Editing a nanobody against an Actinomadura anti-sigma regulatory factor

Tryptophan is the most distinctive residue of this site, appearing twice on one strand among aliphatic and charged neighbors. The target is an anti-sigma regulatory factor (Ser/Thr protein kinase) from Actinomadura, possibly a single domain of it, and the binder is a 115-residue nanobody. All structures and effects on binding are computed estimates, untested by experiment.

Target sequence: MITTPDCLLLSMLASKAAPGLARTLTRARLHKWDCAHISDDAFLIASELITNAVAATPGEEIRYQCSRDVAGVLIAVWDASTVSPQPRPLVELTLDTLDVSEEHWDDNGGRGLPIVTALAAECGYSSDPTGGKWVWARLKP

Starting nanobody: QVQLQESGGGLVQPGGSLRLSCAASGSLFVAYSMGWYRQPPGKQREWVATINAFGDIKYADSVKGRFAISRDNAKNTVYLQMNDLKPEDTAVYYCNAESPPDESWGQGTQVTVSS

Predicted complex (target, then binder):
């Protein structure tokens, strides 16, 4: 776990315990940053991103970042999978918004990226040069 | 927005060594994946090495065994130790910092390997 005044960065196993750990540490950070008013949105976003990373690489390492700067609060999750987070043009094209082609999208009560898109000021993903990918979301307090 | 400033470039004979430094601004350095890229004369920019926030390191095949990347989080600085330099290592070397969604580049420092 790496911590500075403006950044929390940790490595954890891809398990059902991962969202709870991230929530506890993120709550402490948001309170310290006087950003407690965005906690519900941040926790939903963190849970969705972590749940997707757990589904992509079960039992492997995942990495969680919660940081702040002038652009806001960033929540990001890394996993070793090279598969980009799913839903792009299909959601945009039709209101038949369920991506039935992705069976692991919402199997255990997860909610997928639409909830992240609805709550975040911006979101996206990028490859990591040392392998894997980050999926991230930014909140404005 | 992180700002990056490279230093340590210059002219060196084949077989020689140089150490590049890249000083970064800002409080988020510890979270950044730091890297070096280079642009040889008349060619496209190419990746050289990366060290991420967790200390994982990866090198391009062309420099593996000759170059060593490292970081000092207390100084917000990343280094590239270049040994056994060859004429084909001649390039402008750029420092790169990535923390999703942000990416920043330095202005570059010239390395010339010539006898």
């Amino acid at each position: 776990m790496i911590t500075t005044p403006d950044c929390l960065l940790l490595s954890m196993l891809a398990s059902k315990a991962a969202p709870g750990l991230a929530r506890t540490l993120t709550r402490a950070r948001l309170h310290k940053w006087d950003c407690a008013h965005i906690s519900d949105d941040a926790f939903l976003i963190a849970s969705e991103l972590i749940t997707n990373a757990v589904a992509a690489t079960p039992g492997e390492e995942i990495r969680y970042q919660c940081s702040r700067d002038v652009a806001g609060v960033l929540i990001a999750v890394w996993d070793a999978s090279t598969v980009s987070p799913q839903p792009r043009p299909l959601v945009e094209l039709t209101l038949d918004t369920l991506d039935v082609s992705e069976e692991h999208w919402d199997d255990n009560g997860g909610r997928g990226l639409p909830i992240v898109t609805a709550l975040a000021a911006e979101c996206g993903y990028s490859s990591d040069p040392t392998g894997g990918k980050w999926v991230w979301a930014r909140l404005k307090p | 927005q992180v700002q990056l400033q490279e230093s340590g470039g210059g002219l060196v004979q084949p077989g020689g060594s140089l150490r590049l430094s890249c000083a970064a601004s800002g409080s988020l350095f510890v979270a950044y994946s730091m890297g070096w890229y280079r642009q040889p004369p008349g060619k496209q920019r190419e990746w050289v090495a990366t060290i991420n926030a967790f200390g994982d390191i990866k090198y391009a095949d062309s420099v593996k065994g000759r170059f060593a990347i490292s970081r000092d989080n207390a100084k917000n600085t990343v280094y590239l130790q270049m040994n056994d330099l060859k004429p084909e290592d001649t390039a402008v070397y750029y420092c790169n910092a990535e923390s999703p969604p942000d990416e920043s580049w330095g202005q570059g420092t010239q390395v010339t390997v010539s006898s």

Numbering runs sequentially along each chain and follows no antibody scheme. In the starting model, the binder's CDR1 lies by the target's Ile2, Thr4, Asp6 and Asp69. CDR2 reaches from Leu9 and Arg63 to the Pro129–Thr130 loop, and CDR3 covers the tryptophans, Trp134 and Trp136. Each round edits the baseline, meaning the best design so far.

Round 1. D56S replaces the CDR2 aspartate that forms a salt bridge with the target's Arg63. This edit is expected to lower affinity, and the baseline stands. Ser56 only grazes the target's Thr130. The binder also loses the hydrogen bond from Asn52 to Thr130 and the salt bridge from Asp102 to the target's Arg138, despite some new packing elsewhere. A short, neutral side chain probably cannot replace a carboxylate opposite Arg63.

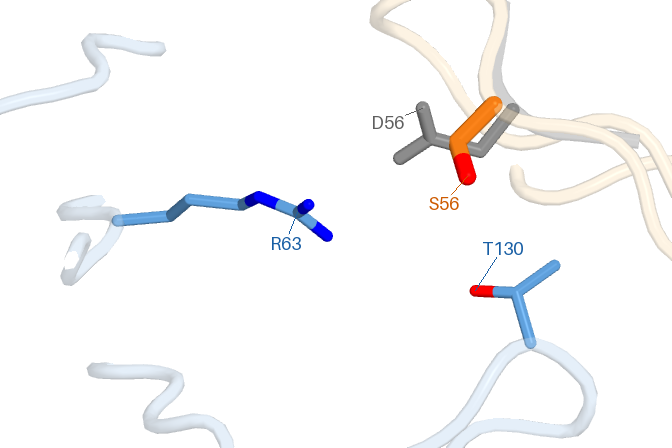
D56S beside the target's Arg63 and Thr130, with the old side chain in gray, the new one in orange and target residues in blue. In every panel, a dashed line is a polar contact in that particular model; the text counts only contacts that most of the models share.

Round 2. S27N alters a CDR1 serine that hydrogen-bonds to the target's Asp6. The prediction is affinity-neutral, so the baseline is unchanged. Asn27 keeps the hydrogen bond and also rests against Asp6. One polar donor seems to serve as well as the other.

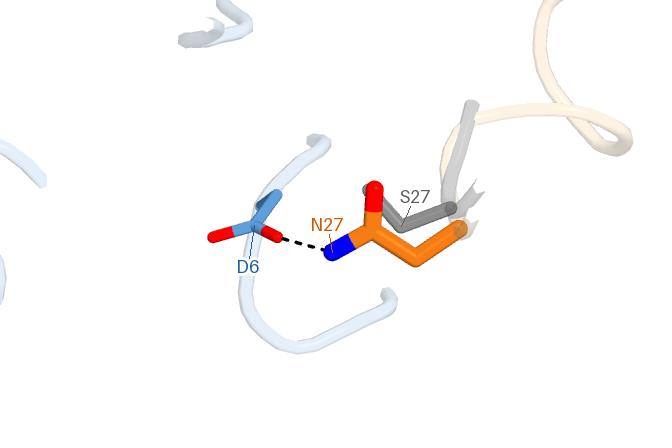
S27N beside the target's Asp6.

Round 3. N52S shortens the CDR2 residue that hydrogen-bonds to the target's Thr130. The variant gains predicted affinity and becomes the baseline. Ser52 lies against Thr130 without that bond, while the binder's Val30 picks up contact with the target's Cys7. The smaller side chain may let the binder settle more closely, which would outweigh the lost hydrogen bond.

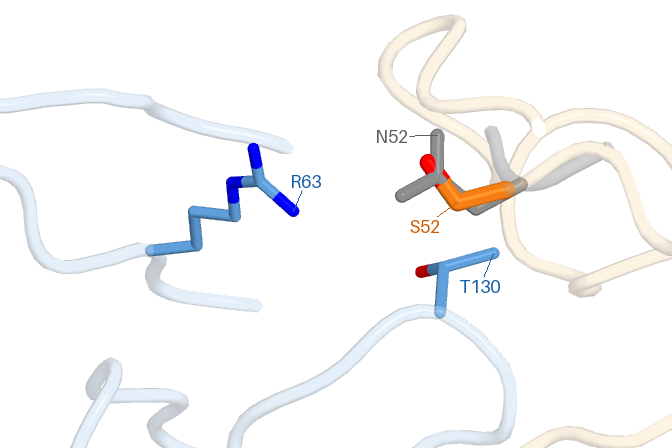
N52S with the target's Arg63 and Thr130.

Round 4. A31E puts a glutamate in CDR1 where alanine sits against the target's Leu9. The variant is predicted to perform far worse than the baseline and is dropped. Glu31 contacts the target's Cys7 instead, and the pose shifts. The binder's Ser27 and Leu28 lose hold of Asp6, Leu28 also leaves Asp69, and the binder's Asp56 ends up near the like-charged Glu61 of the target. A long, charged side chain probably does not fit the snug, nonpolar space that alanine occupies.

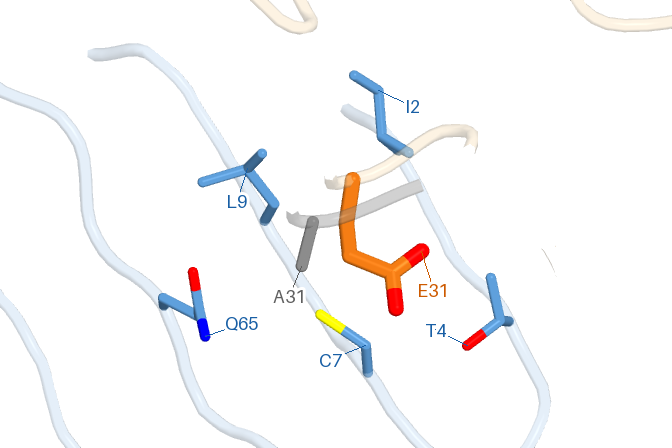
A31E among the target's Ile2, Thr4, Cys7, Leu9 and Gln65.

Round 5. P100G removes the CDR3 proline ring that lies on the target's Trp134 and Trp136. The edit is expected to leave affinity about the same and is not carried forward. Gly100 makes only faint contact with the target's Ser126 and Trp136. Proline against an aromatic ring is usually favorable, and the contacts do not explain why losing it costs so little.

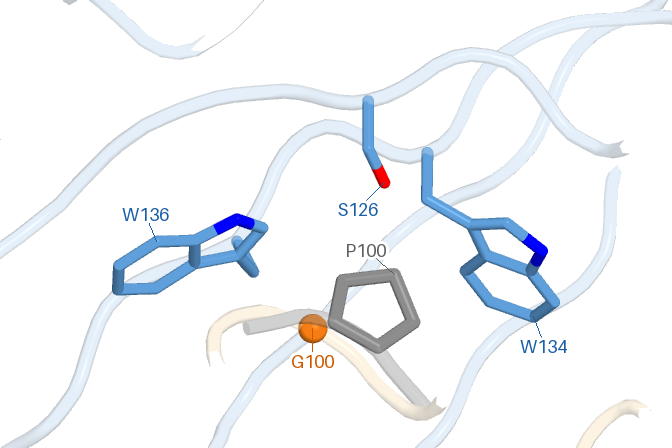
P100G with the target's Ser126, Trp134 and Trp136.

Round 6. A31W and K58S together replace the CDR1 alanine touching the target's Leu9 and the CDR2 lysine resting on its Thr130. The pair is predicted to be strongly affinity-reducing, and neither edit is kept. The complex cannot be modeled with confidence, so no new contacts can be assigned. Crowding at position 31 would agree with round 4, but the loss of Lys58 may also contribute.

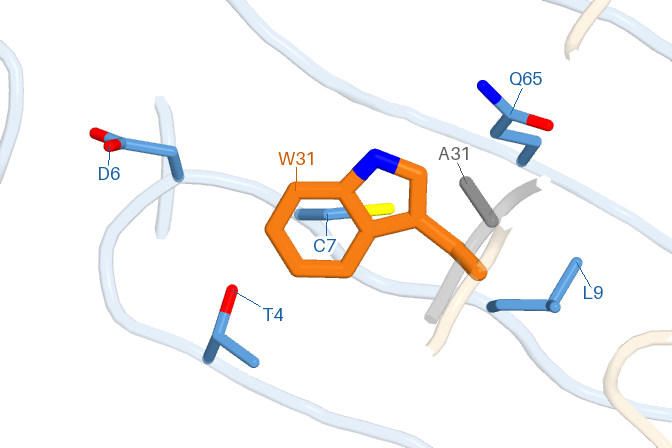
A31W near the target's Thr4, Asp6, Cys7, Leu9 and Gln65.

Round 7. V30A and S33G trim two CDR1 residues: a valine in contact with the target's Ile2, Thr4 and Cys7, and a serine that brushes its Asp128. The variant loses predicted affinity and is set aside. Ala30 only skims Ile2, Thr4 and the target's Leu9, while Gly33 has no lasting contact. Lost nonpolar packing is a plausible cause, although added flexibility from glycine could matter too, and the two edits are not separated.

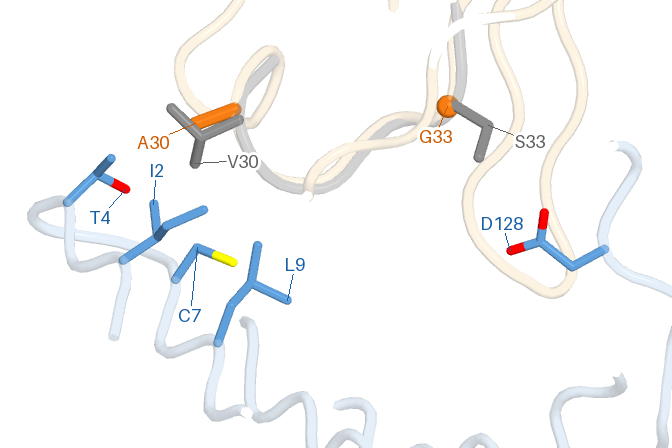
V30A and S33G with the target's Ile2, Thr4, Cys7, Leu9 and Asp128.

Round 8. L28F enlarges the CDR1 leucine lying against the target's Asp6 and Asp69. The variant is expected to perform worse than the baseline, which is retained. Phe28 has just slight contact with the target's Thr4 and Asp6. The binder's Val30 loses Thr4 and Cys7, and its Ser52 leaves Thr130, though Phe54 and Pro101 gain some packing. The rigid ring seems to suit this polar edge poorly and to unseat other parts of the interface.

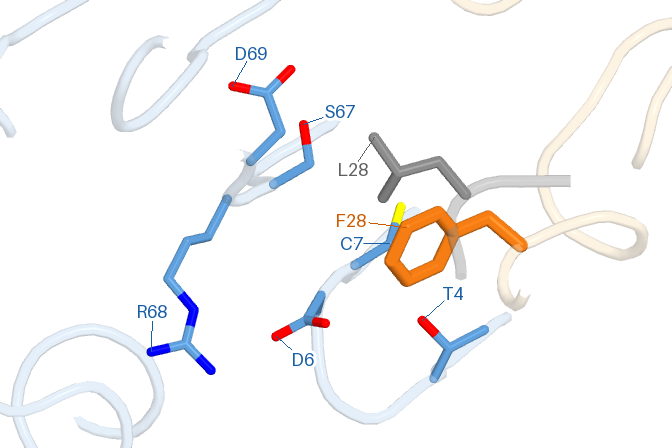
L28F among the target's Thr4, Asp6, Cys7, Ser67, Arg68 and Asp69.

Round 9. L28N and E98Q introduce amides in place of that same leucine by the target's Asp6 and Asp69, and of a CDR3 glutamate that grazes its Pro129. Together they are expected to raise affinity, and both enter the baseline. Asn28 hydrogen-bonds to the backbone of the target's Arg68, and Gln98 settles against Pro129. The binder's Ser33 now hydrogen-bonds to the target's Asp128 and contacts Pro129, while Ser27 gives up its bond to Asp6. Asparagine may suit the polar edge better, and removing the glutamate's charge may ease the approach to Asp128. Neither edit can be credited alone.

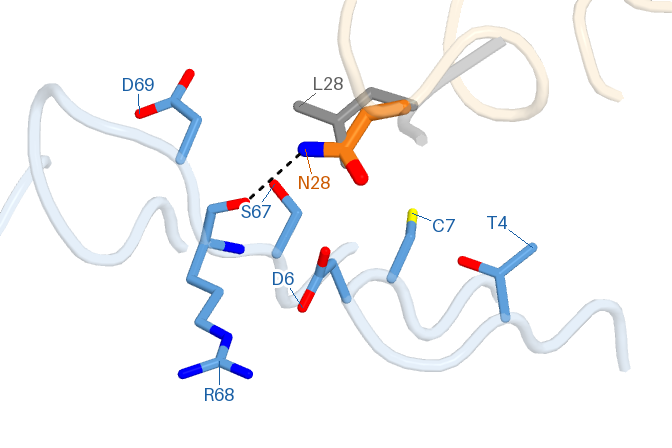
L28N among the target's Thr4, Asp6, Cys7, Ser67, Arg68 and Asp69.

Round 10. F54L replaces the CDR2 phenylalanine spanning the target's Leu9, Leu10, Ser11 and Arg63. The prediction is affinity-reducing, so phenylalanine stays. Leu54 keeps Leu9 and Arg63 and reaches the target's Ile2, but loses Leu10 and Ser11. The binder's Asp56 also slips off Thr130. A flat ring probably covers this strand surface better than a branched chain, and it may interact favorably with the arginine's charge.

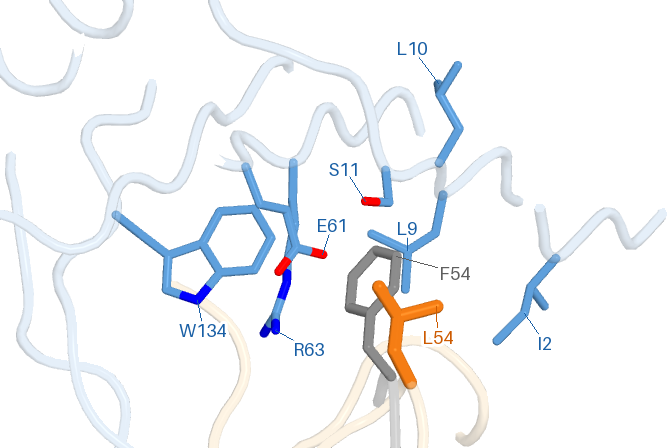
F54L with the target's Ile2, Leu9, Leu10, Ser11, Arg63 and Trp134.

Round 11. P100E places a charge where the CDR3 proline meets the target's Trp134 and Trp136. The variant loses a great deal of predicted affinity and is discarded. Glu100 still contacts both rings and adds a hydrogen bond to the target's Ser126. However, the binder's Ser33 loses its bond to Asp128, and Gln98 leaves Pro129. Since glycine is tolerated, the likely problem is the glutamate itself: partly burying a carboxylate is costly, and its length may displace neighboring contacts.

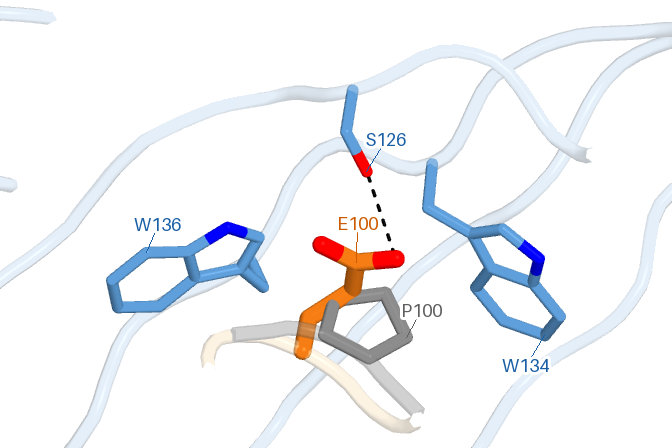
P100E with the target's Ser126, Trp134 and Trp136.

Round 12. P101T changes the next CDR3 proline, which rests on the target's Trp136 and Arg138. The variant is predicted to perform better than the baseline and replaces it. Thr101 contacts the target's Leu74 and Trp136. The binder's Pro100 now reaches the target's Ala76, and its backbone hydrogen-bonds to Ser126 and Trp136. Relaxing the rigid pair of prolines probably lets the loop adopt a better-fitting shape.

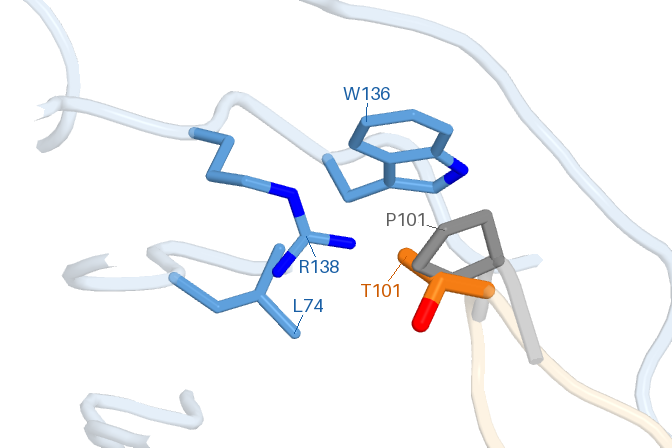
P101T with the target's Leu74, Trp136 and Arg138.

Round 13. S27Y puts an aromatic ring on a CDR1 serine that now only brushes the target's Asp69. The edit is expected to leave affinity intact and is not adopted. Tyr27 lies against the target's Asp69 and Val70. As in round 2, added contact brings no clear benefit, suggesting a peripheral position.

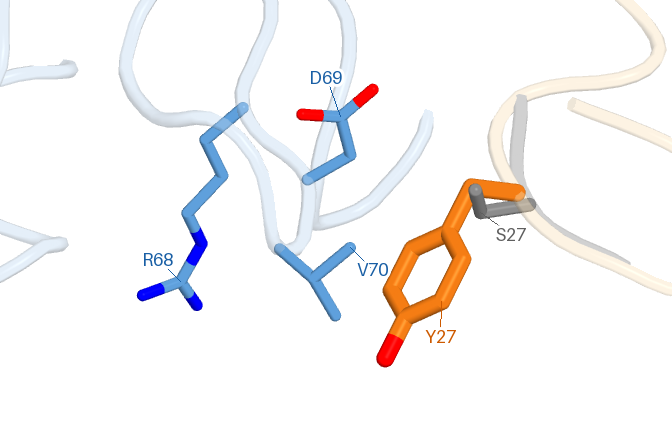
S27Y with the target's Arg68, Asp69 and Val70.

Round 14. A53S adds a hydroxyl to a CDR2 alanine in light contact with the target's Ile2 and Leu9. The prediction is affinity-neutral, and the baseline stands. Ser53 is just as loosely engaged. The binder's Phe54 trades the target's Trp134 for Ile2, and Asp56 loses contact with Thr130. The hydroxyl apparently has room but finds no partner.

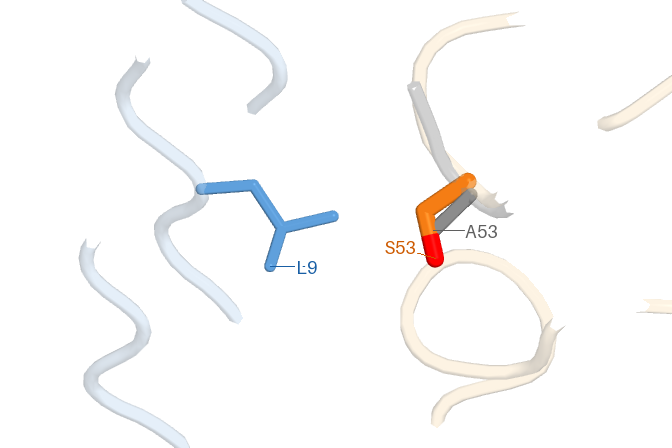
A53S beside the target's Leu9.

Round 15. P100A replaces the CDR3 proline that contacts the target's Ala76, Trp134 and Trp136 and bonds through its backbone to Ser126 and Trp136. The variant keeps its predicted affinity, and the baseline is unchanged. Ala100 preserves the backbone hydrogen bonds and the contact with both tryptophans, losing Ala76. Taken with the glycine and glutamate results, this suggests that being compact and uncharged matters more here than having a ring.

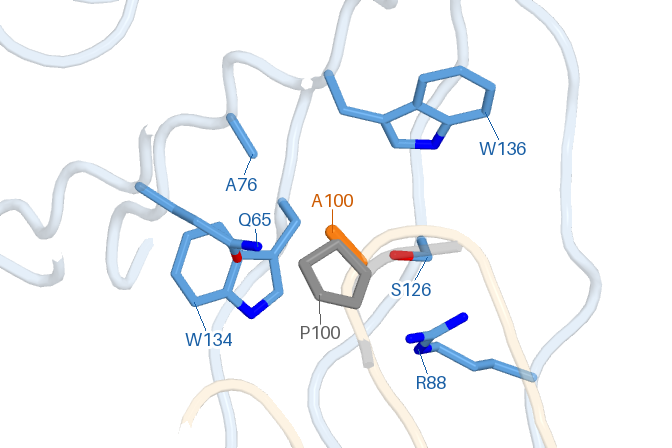
P100A with the target's Ala76, Ser126, Trp134 and Trp136.

The best design overall comes from round 12 and carries L28N, N52S, E98Q and P101T. It is predicted to bind far better than the starting nanobody, and its interface is modeled with confidence.

Final nanobody: QVQLQESGGGLVQPGGSLRLSCAASGSNFVAYSMGWYRQPPGKQREWVATISAFGDIKYADSVKGRFAISRDNAKNTVYLQMNDLKPEDTAVYYCNAQSPTDESWGQGTQVTVSS

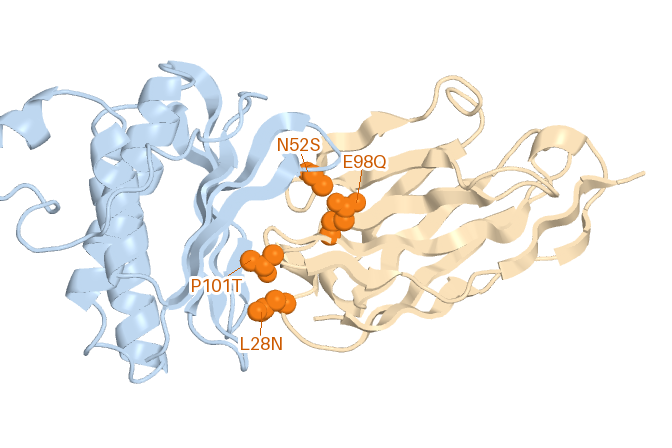
The final complex, with the target in pale blue, the binder in pale orange and the side chains that differ from the start as orange spheres.

Against this target, the predictions favor an aromatic residue at binder position 54, covering the target's Leu9 to Ser11 and Arg63, and an acid at 56 to pair with that arginine. A small serine at 52 is preferred to asparagine beside the target's Thr130. In CDR3, they favor a compact, uncharged residue at 100 over the target's tryptophans, followed by threonine in place of proline at 101, which appears to let the backbone form hydrogen bonds.

In CDR1, the models support keeping alanine at 31. Other preferences rest on paired edits: Val30 on the target's N-terminal strand together with Ser33 by its Asp128, and Asn28 at the target's Arg68 backbone together with Gln98 on its Pro129. Binder positions 27 and 53 tolerate the substitutions tried, without predicted gain. The predictions argue against glutamate at 31 or 100, phenylalanine at 28 and probably any bulky residue at 31.